# Antibody Fv design review: holo-[acyl-carrier-protein] synthase

The target is holo-[acyl-carrier-protein] synthase: MIVGVGIDVVDVARFMATIERVPALRTRLFTPDERDLPDASLAARFAAKEAIAKALGAPPGMSWQDATVRRVVGAQPVVEMTGTVLARARELGVDRFHLSISHDAGIASAMVVAERD

The starting Fv, with its heavy chain (HC) and light chain (LC) each numbered sequentially: VH: EVQLLESGGGLVQPGGSLRLSCAASGFDFDLHSMSWVRQAPGKGLEWVSSINFILDRIYYADSVKGRFTISRDNSKNTLYLQMNSLRAEDTAVYYCARLEGYFSSEYGGIDVWGQGTTVTVSS VL: QAVLTQPASLSASPGASASLTCTLRSGINVGRYNIYWYQQKPGSPPQYLLRYFSDSFKQQGSGVPSRFSGSKDASANAGILLISGLQSEDEADYYCMIAQSGSRVFGGGTKLTVL

Here is the predicted structure of the unmutated complex.
């Protein structure tokens, strides 16, 4: 049963210009495991976190660091939830996320489906 | 101390233009999405426009779309509202508003309000 | 139908409690929104009071007394602002607000009189 869906689209160059202008934002938006990823990968992670928030009803107060996107070569990316994101998912009865990420033509996009049995 | 100070209000004829400014201080302006909210005399609050600090996403109320332009200059910690083709129903106090530190302007609410500047559109 | 509906006025005695409602339009579920509350005294800008999404996701505004609190009544599809221990300075207009897909929508406001 689909509980929520989210999509977000990010201009990679514009996003990275913001990160350059406000360096502290990198540490606010990304976990240590994510911070050294290439520009397109960082923009895609940001798009994924926005999409996750939208799928969960986007309550203010969810921490950016509580969602980690992991990618194993040759597999679909997966979402690891902790803290505030996990708490919200539990409130909604969400037990599974489906995440798809794409990057082309300077655009990073992410789509999330939040599901429960 | 967080402060938002609006200026640029005044009396203008229908069809005229005004540019409002909002000087921000006491916080990291670069890290906050911003809004304009207006209040007609004796009436409630009406959201006008918002501007996102990350993705440059801009949103307008249907009543002002095509006539008003929101912008920001982060080097000057200043928010702007360019108002064109003004109508009598645009008469209001205009408040500069800071959105709370949520990264998307789509879902955050207002946590700081300015003092307001008055716009009167009258023949 | 308005997106958010608030009663135009409410009166209560000093020391009592006032319960201010913010009812969402049919088809918009209160459980999916932060309900923001603002206080406005005559001649002054609004001030942020608090937001309420759930007991796990809520925030008191800076310097706002704990006698102000938020909740929801799911059966009424409404956000609630509770003001306990009413004081004369609580006499003001109170607005609720939700954020919707990039826009913000305010209720019409409730004038609270403390007699």
């Amino acid at each position: 049963m689909i509980v929520g869906v989210g999509i977000d689209v990010v201009d990679v160059a514009r996003f990275m210009a913001t990160i350059e202008r406000v360096p502290a934002l990198r540490t606010r938006l990304f976990t240590p495991d994510e911070r050294d990823l290439p520009d397109a990968s960082l923009a895609a992670r940001f798009a994924a976190k926005e999409a996750i928030a939208k799928a969960l009803g986007a309550p203010p107060g969810m921490s950016w660091q509580d969602a980690t996107v992991r990618r194993v070569v040759g597999a679909q990316p997966v979402v690891e939830m902790t803290g505030t994101v996990l708490a919200r998912a539990r409130e909604l009865g969400v037990d599974r996320f489906h995440l798809s990420i794409s990057h082309d033509a300077g655009i990073a996009s992410a789509m999330v489906v939040a599901e429960r049995d | 101390e967080v402060q938002l100070l609006e200026s640029g209000g005044g009396l203008v004829q229908p069809g005229g233009s005004l540019r409002l400014s909002c000087a921000a201080s006491g916080f990291d302006f670069d890290l906050h999405s911003m809004s304009w909210v207006r209040q007609a005399p004796g009436k409630g609050l009406e959201w006008v426009s918002s501007i996102n600090f990350i993705l440059d996403r801009i949103y307008y109320a249907d009543s002002v779309k095509g006539r008003f332009t929101i912008s920001r200059d982060n080097s000057k910690n200043t928010l702007y509202l360019q108002m064109n083709s003004l109508r009598a129903e645009d008469t209001a106090v205009y408040y500069c508003a800071r959105l709370e530190g949520y990264f998307s302007s789509e879902y955050g609410g207002i946590d700081v309000w300015g003092q307001g500047t008055t716009v009167t559109v009258s023949s | 139908q308005a997106v958010l509906t608030q009663p135009a006025s409410l009166s209560a005695s000093p020391g009592a409690s006032a319960s201010l409602t913010c009812t969402l339009r049919s088809g918009i579920n209160v459980g999916r929104y932060n309900i923001y509350w603002y206080q406005q005294k005559p001649g002054s800008p609004p001030q942020y009071l608090l937001r309420y999404f759930s007991d796990s996701f809520k925030q008191q505004g800076s310097g706002v007394p704990s006698r102000f609190s938020g909740s929801k009544d799911a059966s009424a599809n409404a956000g609630i602002l509770l003001i306990s221990g009413l004081q004369s300075e609580d006499e003001a207009d109170y607005y609720c607000m939700i954020a919707q897909s990039g826009s913000r929508v305010f209720g019409g406001g409730t004038k609270l009189t403390v007699l």

All structures and binding effects here are model predictions, and experiments might show something different.

## Step 1. HC I54V

Introduce HC I54V and predicted binding stays about the same. This CDR-H2 residue rests against target F15 and F46, and valine keeps both contacts. A branched hydrophobic side chain one carbon smaller seems adequate for this aromatic patch. The starting design remains the current lead.

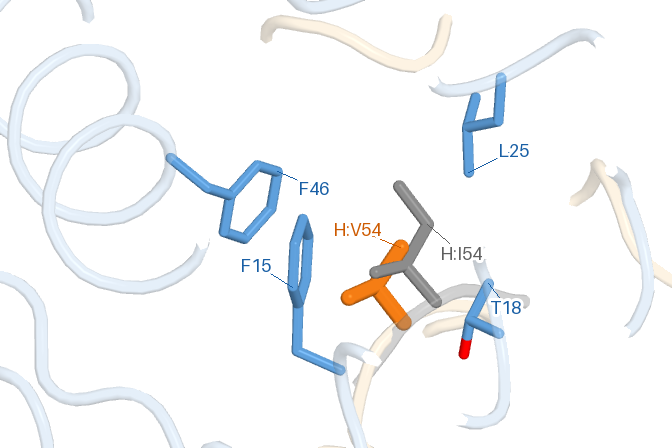
HC I54V, with the old side chain in gray, the new one in orange, and target F15, T18, L25 and F46 in blue. These views use one predicted model apiece and draw its polar contacts as dashes; the discussion ignores those that don't recur across predictions.

## Step 2. HC L31I

HC L31I leaves modelled target engagement comparable to the current lead's. In CDR-H1, leucine lies against target V22 and L25, whereas isoleucine only grazes them and target R28. New contacts from HC Y102 to target G61 and from HC F103 to target S63 may offset the looser fit. Leucine stays.

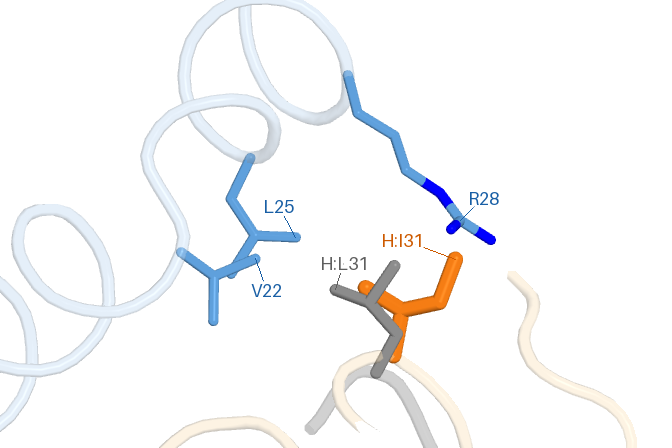
HC L31I beside target V22, L25 and R28.

## Step 3. HC D30Q

Per the model, HC D30Q probably does not alter affinity. Aspartate and glutamine both touch target V22 from CDR-H1, which suggests that the negative charge contributes little here. The substitution is not kept.

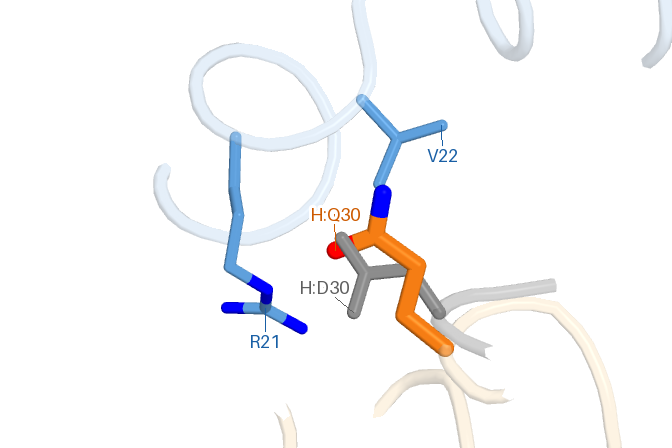
HC D30Q near target R21 and V22.

## Step 4. LC F57P

The LC F57P variant shows essentially unchanged predicted binding. The CDR-L2 phenylalanine covers target G61, M62, T84, R88 and E91, while proline only brushes E91. LC F53 also loses target P59. The contacts do not explain why so much packing can go at no evident cost. The current lead keeps phenylalanine.

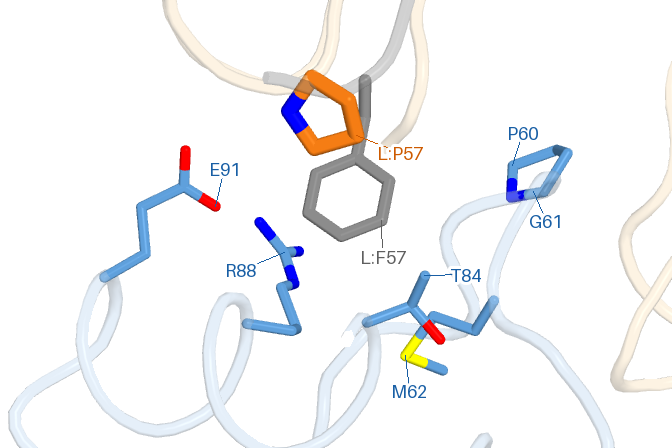
LC F57P with target P60, G61, M62, T84, R88 and E91.

## Step 5. HC E100Y+F103Y

With HC E100Y+F103Y in CDR-H3, computed affinity roughly matches the current lead's. HC Y100 settles against target P60, which glutamate hardly reaches. HC F103 contacts target W64; tyrosine adds target K49, A53, M62 and S63, and hydrogen bonds to the K49 backbone.

Hydrogen bonds also appear from HC S104 to target E50 and from LC N34 to target A58, while LC F57 loses target G61 and T84. The broader contact brings no clear predicted gain, and neither substitution is kept.

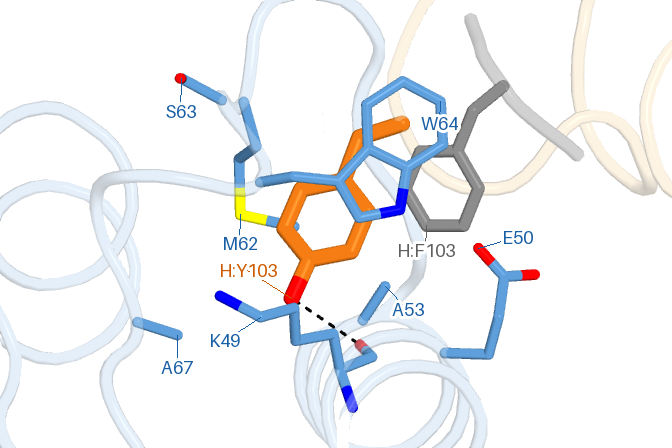
HC F103Y among target K49, A53, M62, S63 and W64, with the old binder overlaid on the new pose.

## Step 6. LC N34F

With LC N34F applied, binding is expected to weaken. The CDR-L1 asparagine touches target P60, and phenylalanine reaches P59 as well. However, framework residue LC R51 loses its hydrogen bond to the target P60 backbone, LC F53 loses target P59, and LC F57 loses target G61. The ring probably crowds its neighbours along this target loop. It is dropped.

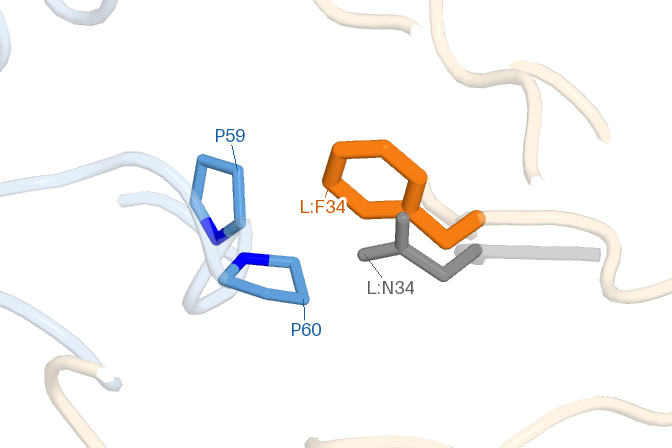
LC N34F against target P59 and P60.

## Step 7. LC N34A

Introduce LC N34A and the result is an improvement in predicted binding. Alanine keeps the contact with target P60, and LC S56 gains a hydrogen bond to target E91. With alanine ahead of asparagine and phenylalanine behind it, a small side chain seems to let the target loop sit best against the LC. This variant becomes the current lead.

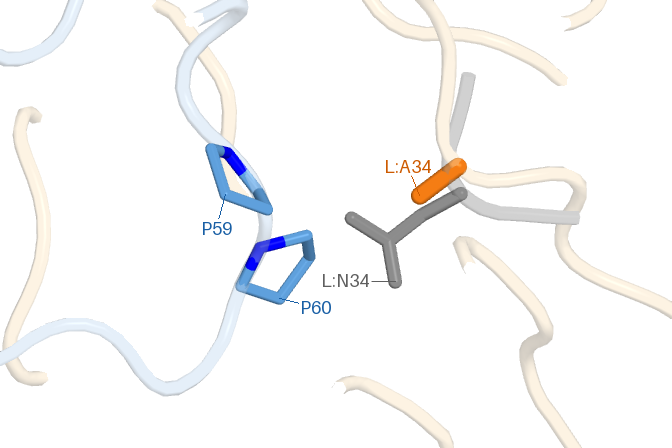
LC N34A against target P59 and P60.

## Step 8. HC E100F+F103M

The modelled effect of HC E100F+F103M is better target engagement. In the current lead, HC F103 contacts target A53, M62 and W64. Methionine keeps these, adds target K49, I52 and S63, and forms a backbone-to-backbone hydrogen bond with M62. Its flexible chain may follow this pocket between helix and loop better than a rigid ring.

HC F100 makes no lasting target contact, where glutamate skims target P60. The contacts point toward methionine, but the effects of the pair cannot be separated. Both substitutions enter the current lead.

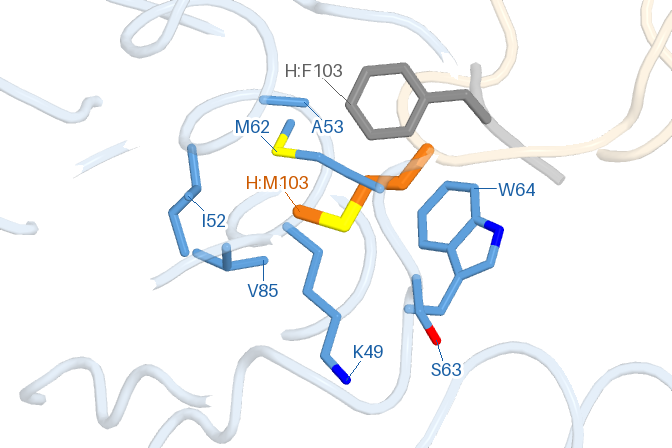
HC F103M among target K49, I52, A53, M62, S63, W64 and V85.

## Step 9. HC I54Q+Y107W

Per the model, HC I54Q+Y107W probably lowers affinity. HC I54 now contacts target F15, L29 and F46, and its backbone hydrogen bonds to target T18. Glutamine retains only F46. In CDR-H3, tryptophan meets target A58 just as tyrosine does. A polar amide in a hydrophobic patch is a plausible cause, although the larger ring may share the blame. Neither is carried forward.

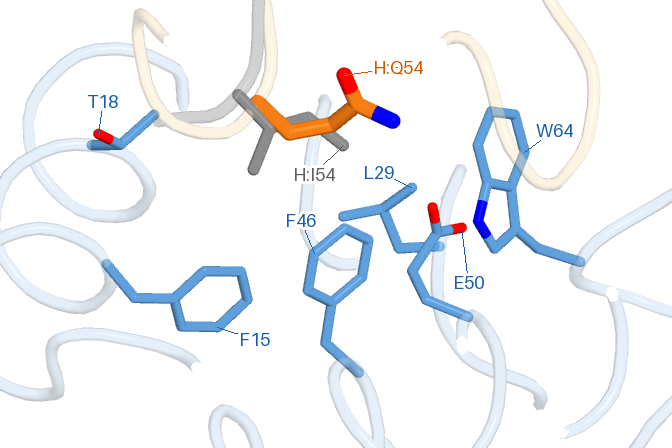
HC I54Q with target F15, T18, L29 and F46.

## Step 10. HC M103W

The HC M103W variant shows poorer predicted binding. Tryptophan reaches target V85 and hydrogen bonds to target E50 and the K49 backbone, but gives up target I52 and the backbone bond to M62. HC S105 also loses its hydrogen bonds to target E50. The bulky indole seems to make its own contacts at the expense of the surrounding loop. Methionine stays.

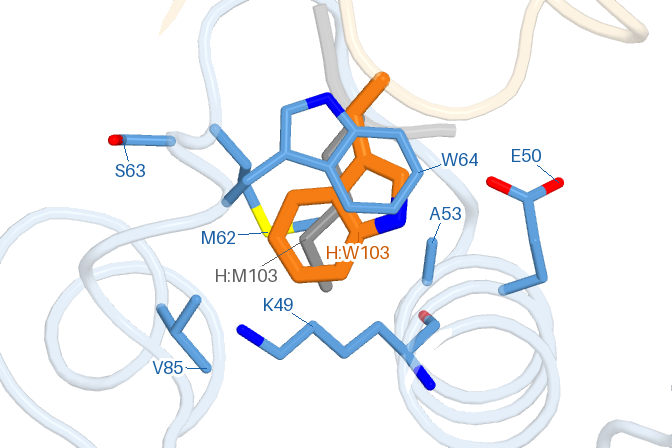
HC M103W among target K49, E50, M62, W64 and V85.

## Step 11. HC D56G + LC S56L

With HC D56G + LC S56L on the binder, computed affinity rises. In CDR-H2, aspartate has no stable target contact and glycine only grazes target R14, while neighbouring HC L55 shifts its packing from target R14 to F46. In CDR-L2, leucine replaces serine's hydrogen bond to target E91 with packing against the same residue.

Glycine may free its loop to settle into the aromatic patch, and leucine may bury more surface, but neither is tested alone. Both join the current lead.

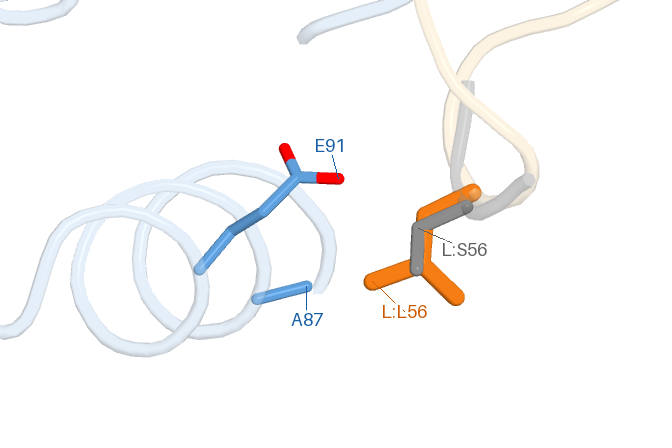
LC S56L beside target A87 and E91.

## Step 12. HC D30L

With HC D30L applied, predicted binding is maintained. Leucine touches target V22 as aspartate does and adds nothing else. Charged, polar and hydrophobic residues all fare alike here, so the position looks tolerant. The current lead is unchanged.

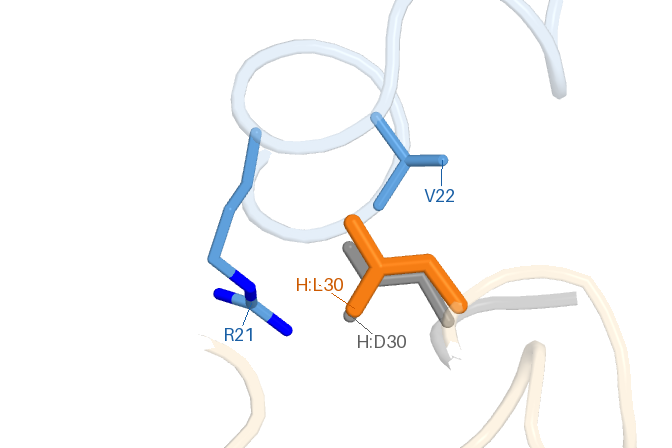
HC D30L near target R21 and V22.

## Step 13. HC S105F

Introduce HC S105F and modelled binding declines. This CDR-H3 serine hydrogen bonds to target E50 through both backbone and side chain. Phenylalanine instead lies against target K49, A53, M62, S63 and W64, with a backbone bond to M62. HC S104 also loses its bond to target E50, and HC M103 loses target V85. The ring appears to sacrifice a polar anchor to compete for a pocket that methionine already fills. Serine is retained.

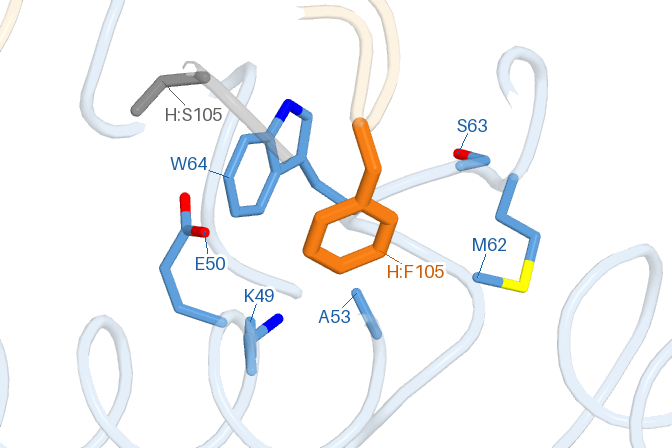
HC S105F with target K49, E50, A53, M62, S63 and W64, with the old binder overlaid on the new pose.

## Step 14. HC L55F

HC L55F reduces predicted target engagement. Both residues contact target V10, F15 and F46, but the backbone hydrogen bond to target R14 disappears and HC I54 loses target L29. HC E106 also comes close to target D8, another negative charge. The larger ring probably displaces CDR-H2 without finding new partners, and it is not kept.

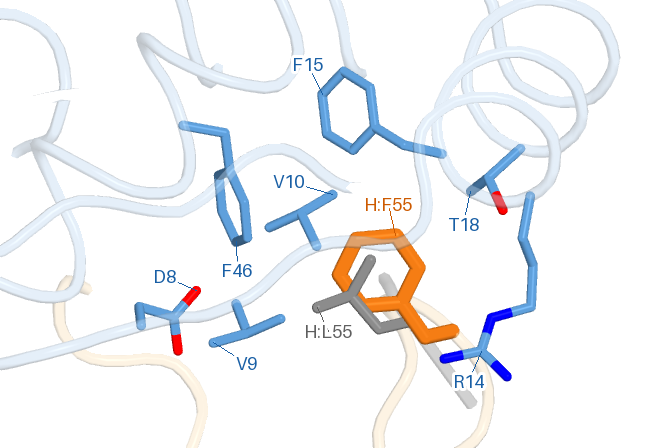
HC L55F with target D8, V10, R14, F15 and F46.

## Step 15. HC I54Y+S105D

Per the model, HC I54Y+S105D lowers affinity by a large margin. In the current lead, HC I54 contacts target F15, L25, L29, F46 and W64. Tyrosine keeps only L25 and F46, along with the backbone bond to target T18. HC D105 loses serine's hydrogen bonds to target E50 and holds no other contact, plausibly because the carboxylates repel. Hydrophobic and polar contacts suffer together, and this step alone cannot divide the cost. Both substitutions are discarded.

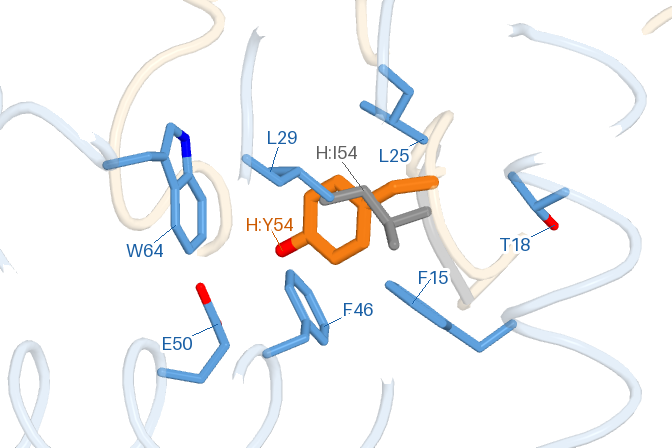
HC I54Y with target F15, T18, L25, L29, F46, E50 and W64.

## Step 16. HC I54M+E106H

The HC I54M+E106H variant shows weaker computed binding. Methionine keeps target F15, L25, L29 and F46 but loses W64 and the backbone bond to T18, and HC L55 slips from target F46 to R14. In CDR-H3, histidine hydrogen bonds to target E50, which glutamate scarcely meets. A poorer CDR-H2 fit may outweigh that new bond, though either substitution could be responsible. The current lead stands.

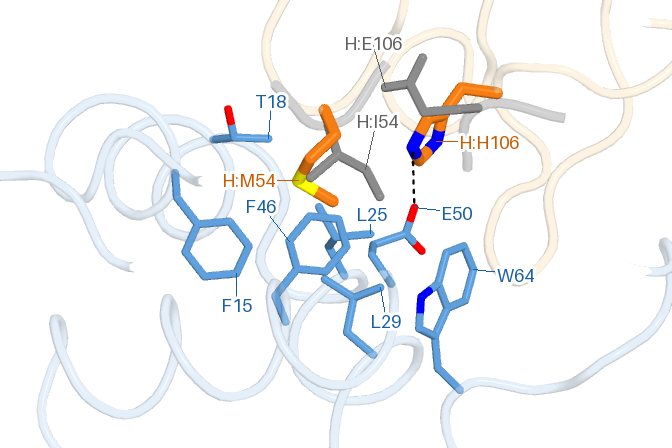
HC I54M+E106H with target F15, T18, L25, L29, F46, E50 and W64.

## Step 17. HC I54Y

With HC I54Y alone on the binder, predicted affinity falls. Of isoleucine's partners, tyrosine keeps only target F46, and HC M103 loses target V85. The ring seems too large for a site that accepts isoleucine or valine. The decline is smaller than in step 15, which suggests that HC S105D adds a penalty of its own there. Isoleucine stays.

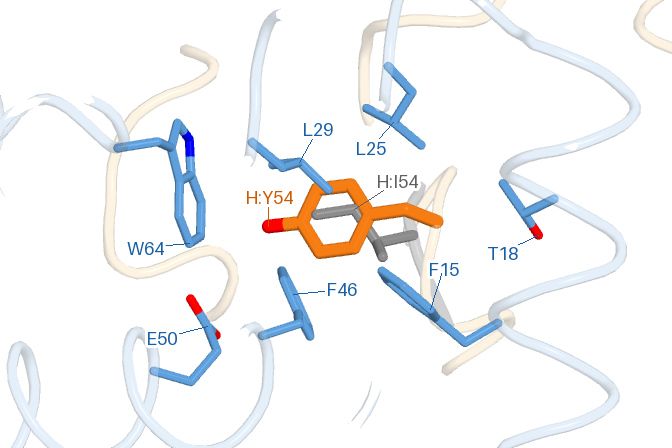
HC I54Y among target F15, T18, L25, L29, F46 and W64.

## The final design

The best design is the lead from step 11, carrying HC D56G+E100F+F103M and LC N34A+S56L: VH: EVQLLESGGGLVQPGGSLRLSCAASGFDFDLHSMSWVRQAPGKGLEWVSSINFILGRIYYADSVKGRFTISRDNSKNTLYLQMNSLRAEDTAVYYCARLFGYMSSEYGGIDVWGQGTTVTVSS VL: QAVLTQPASLSASPGASASLTCTLRSGINVGRYAIYWYQQKPGSPPQYLLRYFSDLFKQQGSGVPSRFSGSKDASANAGILLISGLQSEDEADYYCMIAQSGSRVFGGGTKLTVL

It is predicted to bind far better than the starting design, and its interface is modelled with confidence.

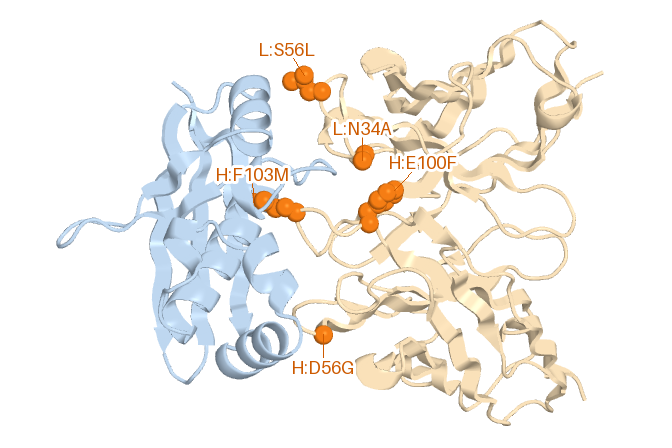
The whole final complex, with the target in pale blue, the binder in pale orange, and side chains that differ from the start as orange spheres.

## What this target wants from a binder

The predictions favor branched aliphatic residues in CDR-H2, facing the hydrophobic patch around target F15 and F46. Isoleucine suits HC 54, with valine comparable in the starting design, and leucine suits HC 55. Aromatic replacements fare worse at both positions, as do the pairs containing glutamine or methionine at HC 54. Nearby, HC R57 forms a salt bridge with target D8, though no step tests it.

In CDR-H3, the favored arrangement puts a flexible methionine at HC 103, in the pocket lined by target I52, A53, M62 and W64, with serines at HC 104 and 105 hydrogen bonding to target E50. The predictions argue against tryptophan at HC 103, and against bulk or, probably, negative charge at HC 105.

The LC covers the target loop around P60 and the helix bearing R88 and E91. Here the model prefers a small alanine at LC 34 and penalizes phenylalanine. HC 30, HC 31 and LC 57 tolerate the substitutions tried. HC E100F+F103M and HC D56G + LC S56L are supported only as pairs and are best carried that way. Throughout, the predictions disfavor large side chains that gain contacts by disturbing their neighbours' packing and hydrogen bonds.